Changes to a minibinder against a NADAR domain-containing protein

The target was a NADAR domain-containing protein from Bdelloidea: MCIWTPNHLKKKQVMSFNIRSQLSSFETELINRVHAHFPNNEPTKFLFFYTKASPFGNFYPSIIIDNGIQFHCTEQYMMYHKAKLFNDDETAQKILEATTPGKCRGLGRQVNHFNETVWTNNRTRIVSDGNYLKFTQHADLKEQLLNHQDTLFVEASPTDTIWGIGLAEDDPLIKQRSTWKGLNLMGYLLTDIAYRLRNEN

The starting minibinder was: LKELAEDAKEFLDKVLTVILYSDDEEMRKILKELYPEAYKGYIAFEEILKSGDLDSPENIKKMEKFLEAMKKLKSEYTRWH

Modelled complex:
Amino acid sequence: MCIWTPNHLKKKQVMSFNIRSQLSSFETELINRVHAHFPNNEPTKFLFFYTKASPFGNFYPSIIIDNGIQFHCTEQYMMYHKAKLFNDDETAQKILEATTPGKCRGLGRQVNHFNETVWTNNRTRIVSDGNYLKFTQHADLKEQLLNHQDTLFVEASPTDTIWGIGLAEDDPLIKQRSTWKGLNLMGYLLTDIAYRLRNEN
Amino acid sequence: LKELAEDAKEFLDKVLTVILYSDDEEMRKILKELYPEAYKGYIAFEEILKSGDLDSPENIKKMEKFLEAMKKLKSEYTRWH
């Protein structure tokens, strides 16, 4: 009869550890919802984006107003709400005062009391909310987003396997979704926003 | 456990790509600091799996060290993305 010992419990902890990036229920539902809009639940057309100058990226300058607060890009929006999520009002204020997307990103990475599970469960909703505001408050950007019918947006970042696919735009493997090394959460939220906006009209 | 080793290798490769190619200097610095201990733990973990000796106190301690190093690295990766 097996008796639980400290070493047995330690072995069980190692065996149960999951190193893979986990999807939240929101992220799982988002991905499934987006796929359901394509024939056979599979996209065949892709729009790859990556540069900081891309209008589909969070660094792109775009004034966003939400509940009387002004943001100069969706990166600032995301990092402000990350700070608020962890009740770090000091960092949230510094983010509002930051004048570049890079400074906003740096401050957001220094948010106190960061918890990986809490961030994972909220990150994609926050970024989706910010991008919804961006693409509804700027008619020219809305037009660009909606000009890609039947297309999955794809963040072709060689180094970001959460928001992007972990492959560069010039990688020959990029056109086969089975080769992607990242979740493409940025691509999925943009595709979902495009679908939502088409159906609101 | 074999699946954990495969996932660990894949994750370490993702971190190494960031260390080598990202233009985010602060992220590279933090990950570069943590990567060696995680890689060392991974190599020890692979050796333990190959040996088949999963129950000795020494090997359990090595597996714990691997787990702790990988948790730190993953937490920072998530923070910076």
């Amino acid at each position: 009869m097996c008796i639980w010992t400290p070493n047995h419990l330690k072995k069980k902890q190692v065996m149960s550890f999951n190193i893979r990036s986990q999807l939240s229920s929101f992220e799982t539902e988002l991905i499934n919802r987006v796929h359901a809009h394509f024939p056979n639940n599979e996209p065949t057309k892709f729009l790859f984006f990556y540069t900081k100058a891309s209008p589909f990226g969070n660094f792109y300058p775009s004034i966003i107003i939400d509940n009387g607060i002004q943001f100069h890009c969706t990166e600032q929006y995301m990092m402000y709400h990350k700070a608020k999520l962890f009740n770090d009002d000091e960092t949230a204020q510094k983010i509002l005062e930051a004048t570049t997307p890079g400074k906003c990103r740096g401050l957001g990475r220094q948010v106190n009391h960061f918890n990986e599970t809490v961030w994972t469960n909220n990150r994609t909703r926050i970024v989706s909310d910010g991008n919804y505001l961006k693409f509804t408050q700027h008619a020219d950007l809305k037009e660009q987003l909606l000009n890609h019918q039947d297309t999955l947006f794809v963040e072709a970042s060689p180094t970001d396997t959460i928001w992007g696919i972990g492959l560069a735009e010039d990688d020959p493997l990029i056109k086969q979704r089975s080769t992607w090394k990242g979740l493409n959460l940025m691509g999925y939220l943009l595709t979902d926003i495009a679908y939502r906006l088409r159906n609101e009209n | 456990l074999k699946e954990l080793a495969e996932d660990a290798k894949e994750f370490l490769d993702k971190v190494l790509t960031v260390i080598l190619y990202s233009d985010d200097e602060e992220m590279r610095k933090i990950l570069k600091e943590l990567y060696p201990e995680a890689y060392k733990g991974y190599i020890a973990f692979e050796e333990i799996l190959k040996s088949g000796d999963l129950d000795s106190p020494e090997n359990i301690k090595k597996m714990e060290k691997f787990l702790e190093a990988m948790k730190k690295l993953k937490s920072e990766y998530t923070r910076w993305h």

All structures and binding outcomes described here were computed, not measured.

The first mutant combined p.Leu1Met, at the binder's N-terminus, with p.Thr78Ile, in helix 3. Neither old residue had reliable contacts, since the starting design could not be placed confidently. Predicted affinity increased, and this mutant became the parent, the design on which further changes were made. Met1 lay against target Trp4 and Ile78 against target Glu116. Added nonpolar contact may have helped, from either change.

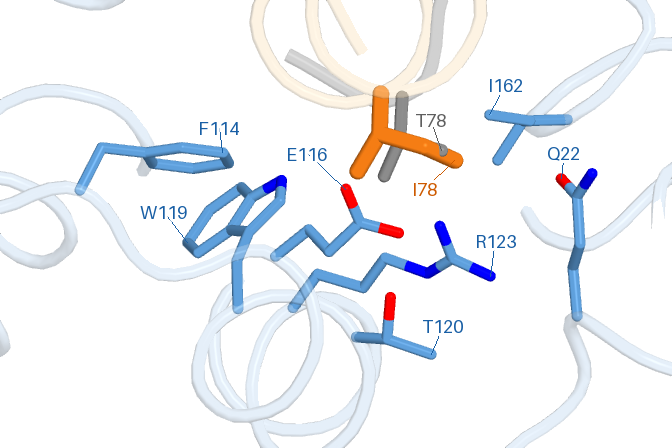
p.Thr78Ile near target Phe114, Glu116 and Trp119, with the old side chain gray, the new one orange and target residues blue. Here and below, any dashes link polar atoms that lie close in one sampled model; the discussion ignores those that don't recur across predictions.

Next came p.Asp24Glu, in a loop, and p.Arg79Gln, in helix 3. Asp24 had formed a salt bridge with target Arg105. Arg79 had rested on target Arg109 and Phe114 and hydrogen-bonded to the target backbone at Arg109 and Val111. Predicted affinity decreased sharply, and the parent stayed. No reliable complex emerged to show which change mattered.

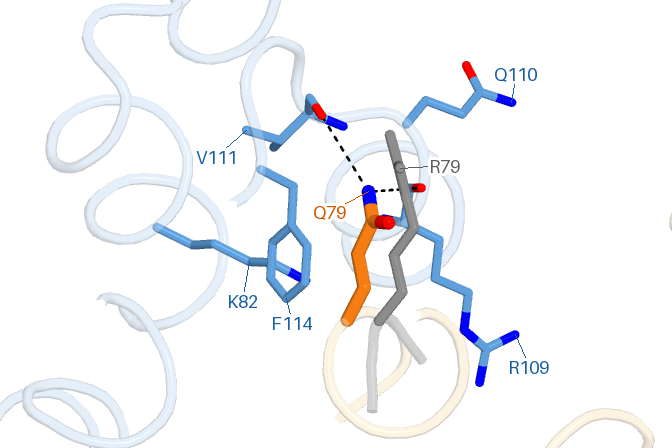
p.Arg79Gln with target Arg109, Val111 and Phe114.

Another mutant paired p.Asp7Glu with p.Arg79Lys. Asp7, in helix 1, had touched target Phe17 and Asn18, while Arg79 had held the target backbone. By the model, it was less likely to bind and was dropped. Glu7 met target Arg20. Lys79 kept the charge but lost the bonds to the target backbone, one possible cost alongside the broken bridge between binder Asp24 and target Arg105.

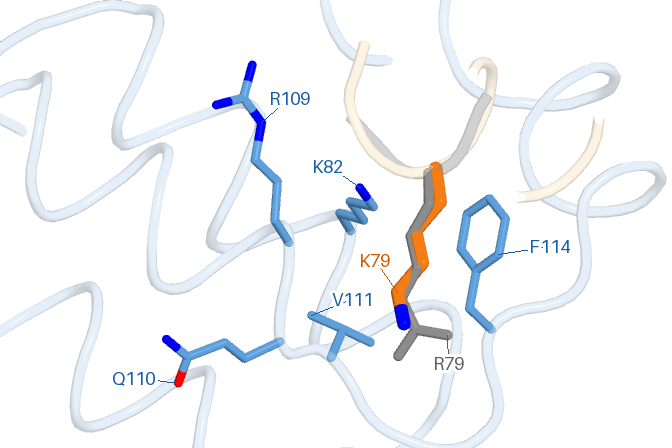
p.Arg79Lys with target Lys82, Arg109 and Phe114.

In helix 3, p.Leu67Asp and p.Met70Trp replaced two residues lying against target Phe17. Predicted affinity decreased, so neither was kept. The binder shifted, putting Asp67 against target Cys2 and Trp70 against target Ile19. A carboxylate and a bulky ring together probably suited the phenylalanine less well than leucine and methionine had.

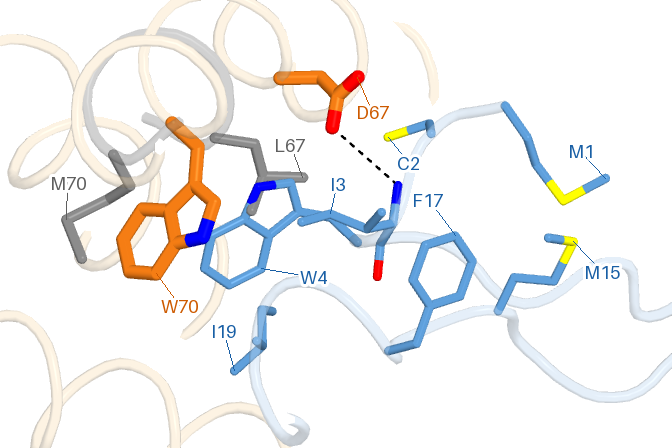
p.Leu67Asp and p.Met70Trp near target Cys2, Phe17 and Ile19.

The loop change p.Asp23Tyr came with p.Arg79Trp. Asp23 had formed a salt bridge with target Lys52, and Arg79 had sat against target Arg109 and Phe114. The model made this mutant far less likely to bind, and it was discarded. It had no dependable placement; a lost charge pair or crowding by the rings could have been responsible.

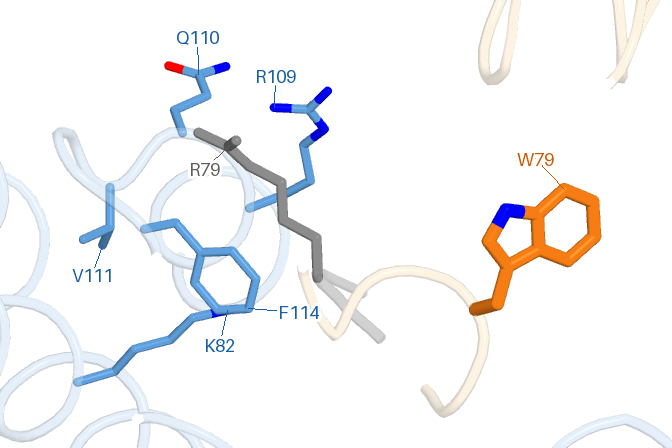
p.Arg79Trp laid onto the parent's pose, near target Arg109 and Phe114.

A single change, p.Ile30Tyr, altered a helix 2 residue that only grazed target Arg109. Predicted affinity increased, giving a new parent. Tyr30 lay against that arginine and hydrogen-bonded to target Gln110. Its longer reach and polar tip probably suited this polar patch better than isoleucine did.

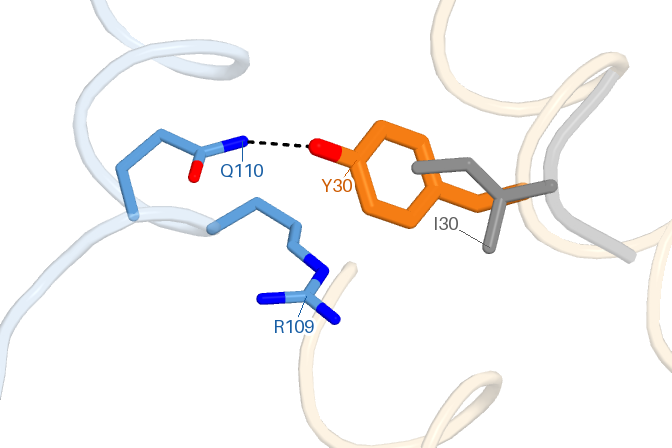
p.Ile30Tyr beside target Arg109 and Gln110.

On this parent, p.Asp7Glu and p.Arg79Lys were tried again. Asp7 now had a salt bridge to target Arg20, and Arg79 had its earlier contacts. Predicted affinity decreased, and the pair was left behind. Glu7 turned to target Ser16, Phe17 and Asn18, giving up the bridge, while Lys79 again missed the target backbone. Either loss may have contributed.

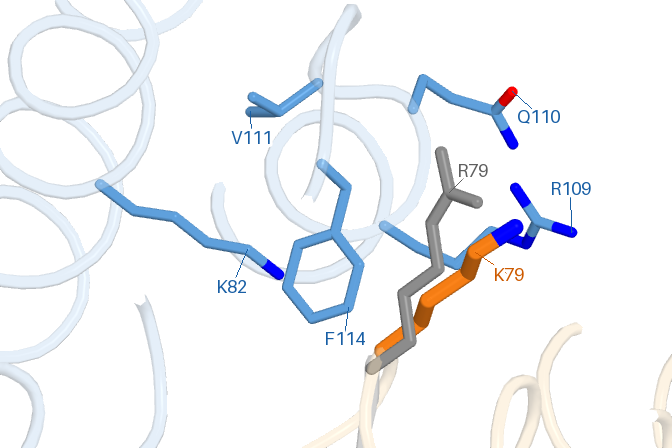
p.Arg79Lys beside target Arg109, Val111 and Phe114.

Then p.Thr17Ile, in helix 1, accompanied p.His81Val, at the C-terminus. Thr17 had skimmed target Pro158 and Thr159, and His81 had rested on target Asp160 and Ile162. Binding became less likely, by the model, and the parent stood. Ile17 remained peripheral, while Val81 kept its backbone bond to target Trp163 but no longer reached Asp160. Valine may have been too short and nonpolar for that acidic neighbor.

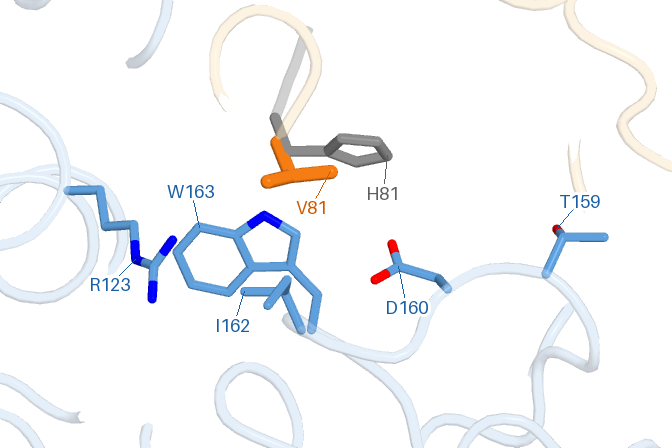
p.His81Val near target Asp160, Ile162 and Trp163.

The following mutant carried p.Lys14Leu, in helix 1, and p.Leu54Tyr, in a loop. Lys14 had touched target Thr161 and bonded to the backbone of target Lys181; Leu54 had leaned on target Lys11. This one was more likely to bind, by the model, and became the parent. Leu14 settled against target Thr159 and Thr161, whereas Tyr54 hardly reached Lys11. Leucine may have suited the threonines' methyl groups, though its effect was not isolated.

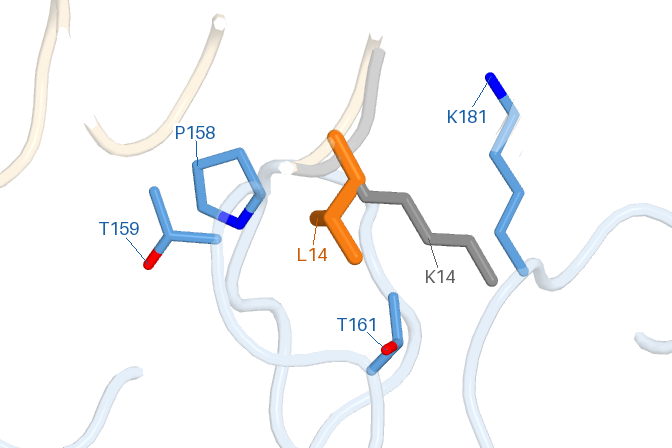
p.Lys14Leu with target Thr159, Thr161 and Lys181.

With p.Ala8Pro and p.Lys74Glu, helices 1 and 3 both changed. Ala8 had brushed target Ile19, while Lys74 had bonded to the backbone of target Asn18 and formed a salt bridge with target Glu116. Predicted affinity decreased, and both were dropped. In a shifted pose, Pro8 met target Phe17 and Glu74 sat near the like charge of Glu116. Repulsion and a helix strained by proline were both plausible causes.

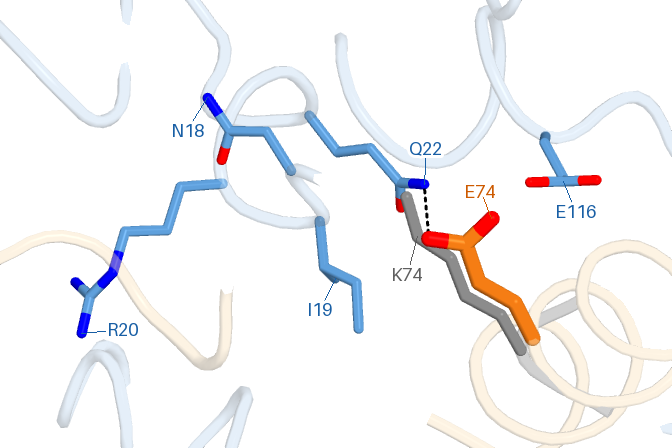
p.Lys74Glu near target Asn18, Ile19 and Glu116.

The reversion p.Tyr30Ile was paired with p.His81Arg. Tyr30 had engaged target Arg109 and Gln110, and His81 now had a hydrogen bond to target Arg105. The model rated binding less likely, so the parent remained. Ile30 lost the bond to Gln110. Arg81 gained a salt bridge to target Asp160 but brought positive charge near Arg105. The result fitted tyrosine's earlier advantage, though repulsion may also have counted.

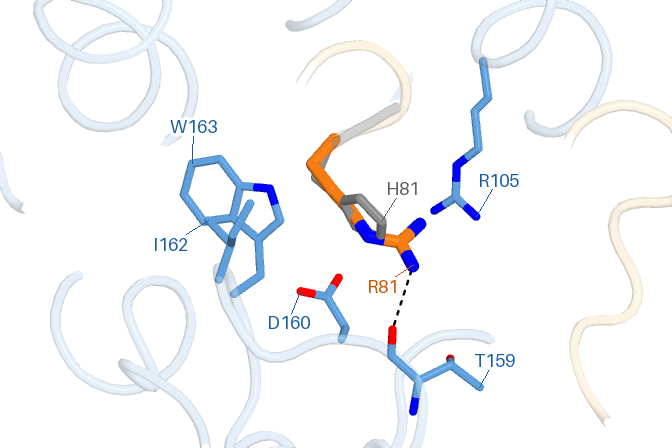
p.His81Arg with target Arg105, Asp160 and Trp163.

Next were p.Tyr54Phe and p.Ile78Met, at residues that had grazed target Lys11 and rested on target Glu116, respectively. Predicted affinity was essentially unchanged, and neither was adopted. The binder moved, with Phe54 reaching target Trp4 and Met78 adding target Ile162. New packing may have offset losses such as the bridge from binder Asp7 to target Arg20.

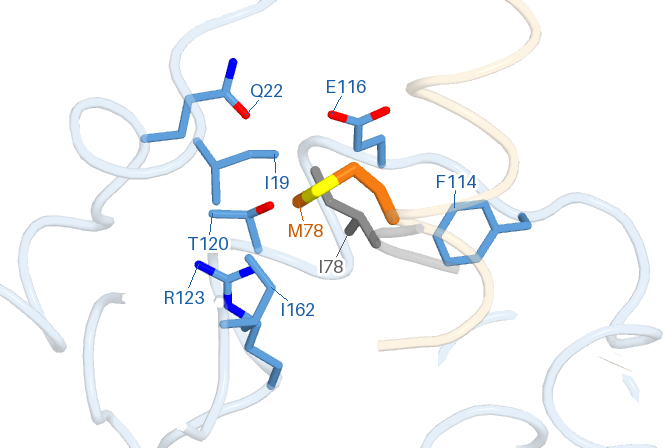
p.Ile78Met near target Phe114, Glu116 and Ile162.

Within helix 3, p.Met63Val came with p.Trp80Tyr. Met63 had touched target Val14, and Trp80 had spread across target Arg105, Gly106 and Arg109. A large decrease in predicted affinity left the parent in place. The pose shifted, Val63 met target Leu9, and Tyr80 held only Arg109. The smaller ring probably covered this patch less well, although position 63 could have shared the cost.

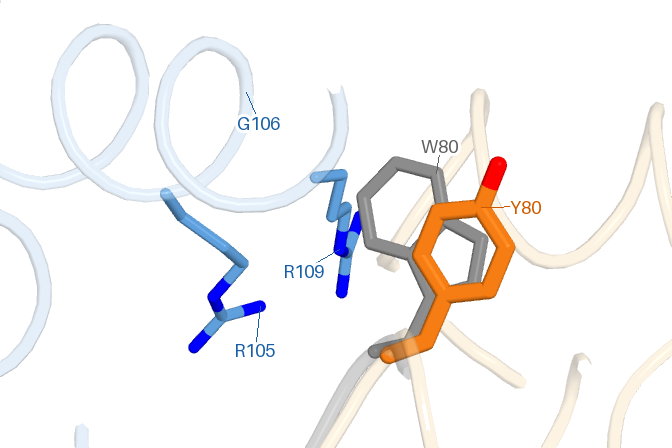
p.Trp80Tyr beside target Arg105, Gly106 and Arg109.

Two acids became amides in p.Asp7Gln and p.Glu26Asn. Asp7 had paired with target Arg20, and Glu26, in helix 2, had hydrogen-bonded to target Gln110. By the model, this mutant was about as likely to bind as the parent, which stayed. Gln7 still touched Arg20 and bonded to the backbone of target Ile19, while Asn26 had no lasting contact. The new bond may have compensated, or the old ones mattered little.

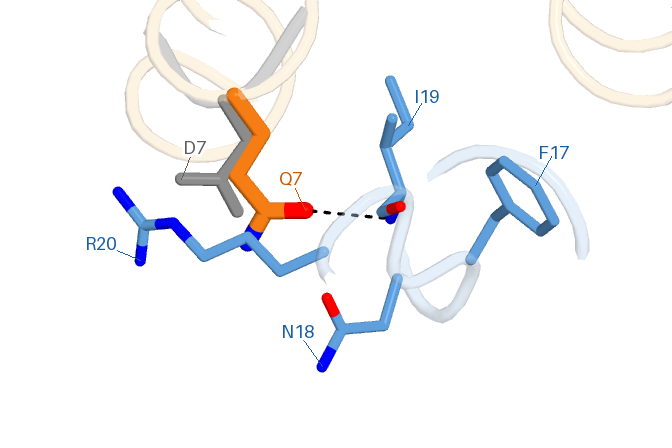
p.Asp7Gln with target Ile19 and Arg20.

The loop change p.Asp55Glu was joined by p.Arg79Ile. Asp55 had formed a salt bridge with target Lys11, and Arg79 had bonded to the target backbone. Predicted affinity held about level, and the parent was retained. Glu55 rested on target Asn7 without the bridge. Ile79 lost arginine's side-chain bonds but still lay against target Arg109 and Phe114. Unlike lysine, it also removed a positive charge beside Arg109, which may have balanced the loss.

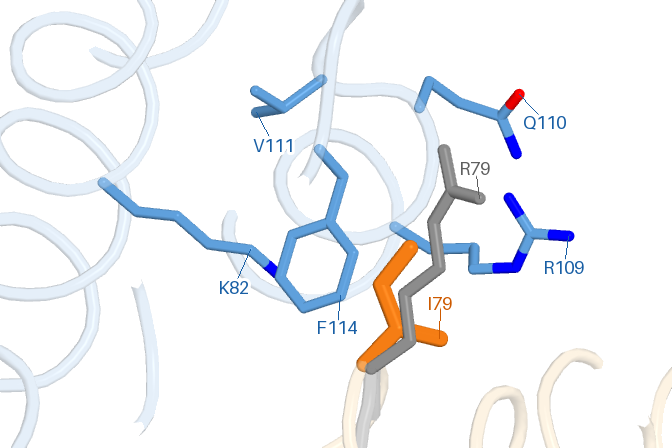
p.Arg79Ile near target Arg109, Val111 and Phe114.

On its own, p.Tyr30Ala replaced the side chain that met target Arg109 and Gln110. Predicted affinity decreased, and tyrosine stayed. Ala30 made no persistent contact and the binder shifted, suggesting that a methyl group was too small to engage this patch.

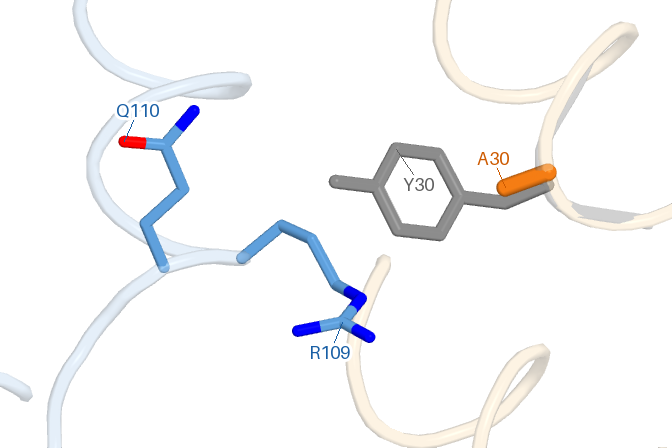
p.Tyr30Ala beside target Arg109 and Gln110.

At the same position, p.Tyr30Asp exchanged the ring lying on target Arg109 for an acid. The model found binding about equally likely, and the change was not carried forward. The pose shifted here too, but Asp30 formed a salt bridge with Arg109. Charge pairing apparently stood in for tyrosine's packing and hydrogen bond.

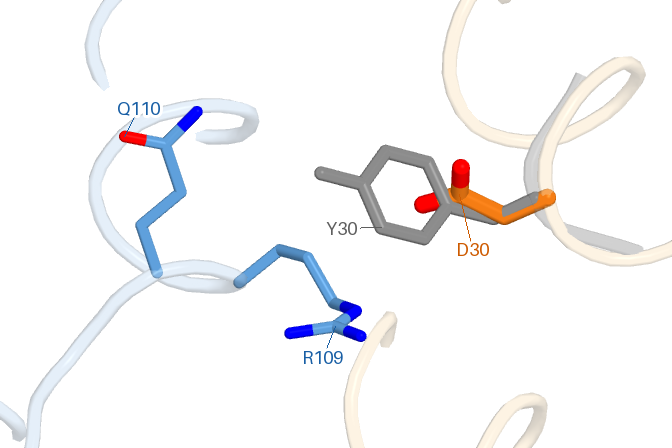
p.Tyr30Asp beside target Arg109 and Gln110.

Adjacent residues changed in p.Arg79Trp and p.Trp80Gln. Both had touched target Arg109, with Arg79 also on target Phe114 and Trp80 on target Arg105 and Gly106. Predicted affinity decreased steeply, and the mutant was set aside. There was no trustworthy pose to explain why, though extra bulk at position 79 or loss of the ring at 80 would have fitted earlier results.

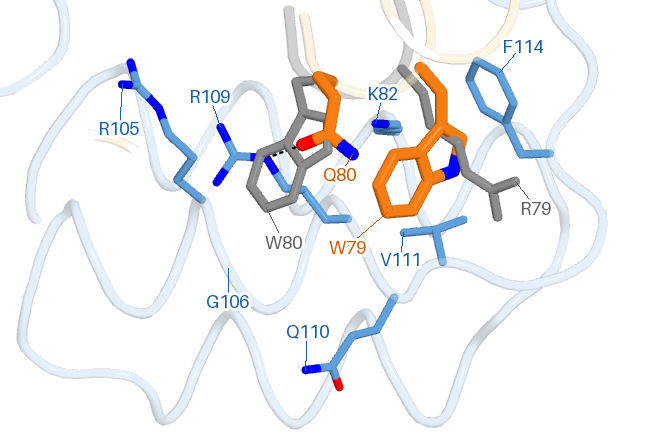
p.Arg79Trp and p.Trp80Gln with target Arg105, Arg109 and Phe114.

The best design overall carried p.Leu1Met, p.Lys14Leu, p.Ile30Tyr, p.Leu54Tyr and p.Thr78Ile. It had a confidently predicted interface and, by the model, was far more likely to bind than the start. Its sequence was: MKELAEDAKEFLDLVLTVILYSDDEEMRKYLKELYPEAYKGYIAFEEILKSGDYDSPENIKKMEKFLEAMKKLKSEYIRWH

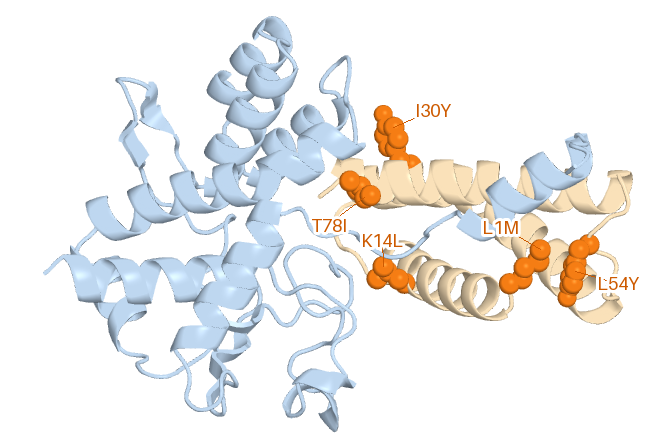
The final complex, with the target pale blue, the binder pale orange and side chains that differ from the start as orange spheres.

The predictions favored a binder whose C-terminal end lay across target Arg105, Arg109 and Phe114 and reached the target loop around Asp160. On the binder, that meant a broad ring at Trp80, a polar ring at His81, and arginine at 79, with isoleucine tolerated in one pairing. The clearest evidence concerned binder position 30, where tyrosine or aspartate engaged target Arg109 and did better than isoleucine or alanine. Elsewhere, the favored design set nonpolar Met1, Met63, Leu67 and Met70 against the target's Val14, Phe17 and Ile19 patch, and Leu14 against target Thr159 and Thr161. Binder Asp23, Asp24 and Lys74 met opposite charges on target Lys52, Arg105 and Glu116.

The predictions disfavored mutants with lysine, glutamine or tryptophan at binder position 79, smaller residues at 80, valine or arginine at 81, acids at 67 or 74, or proline in helix 1. Each of those came with a second change, so these cautions remained tentative.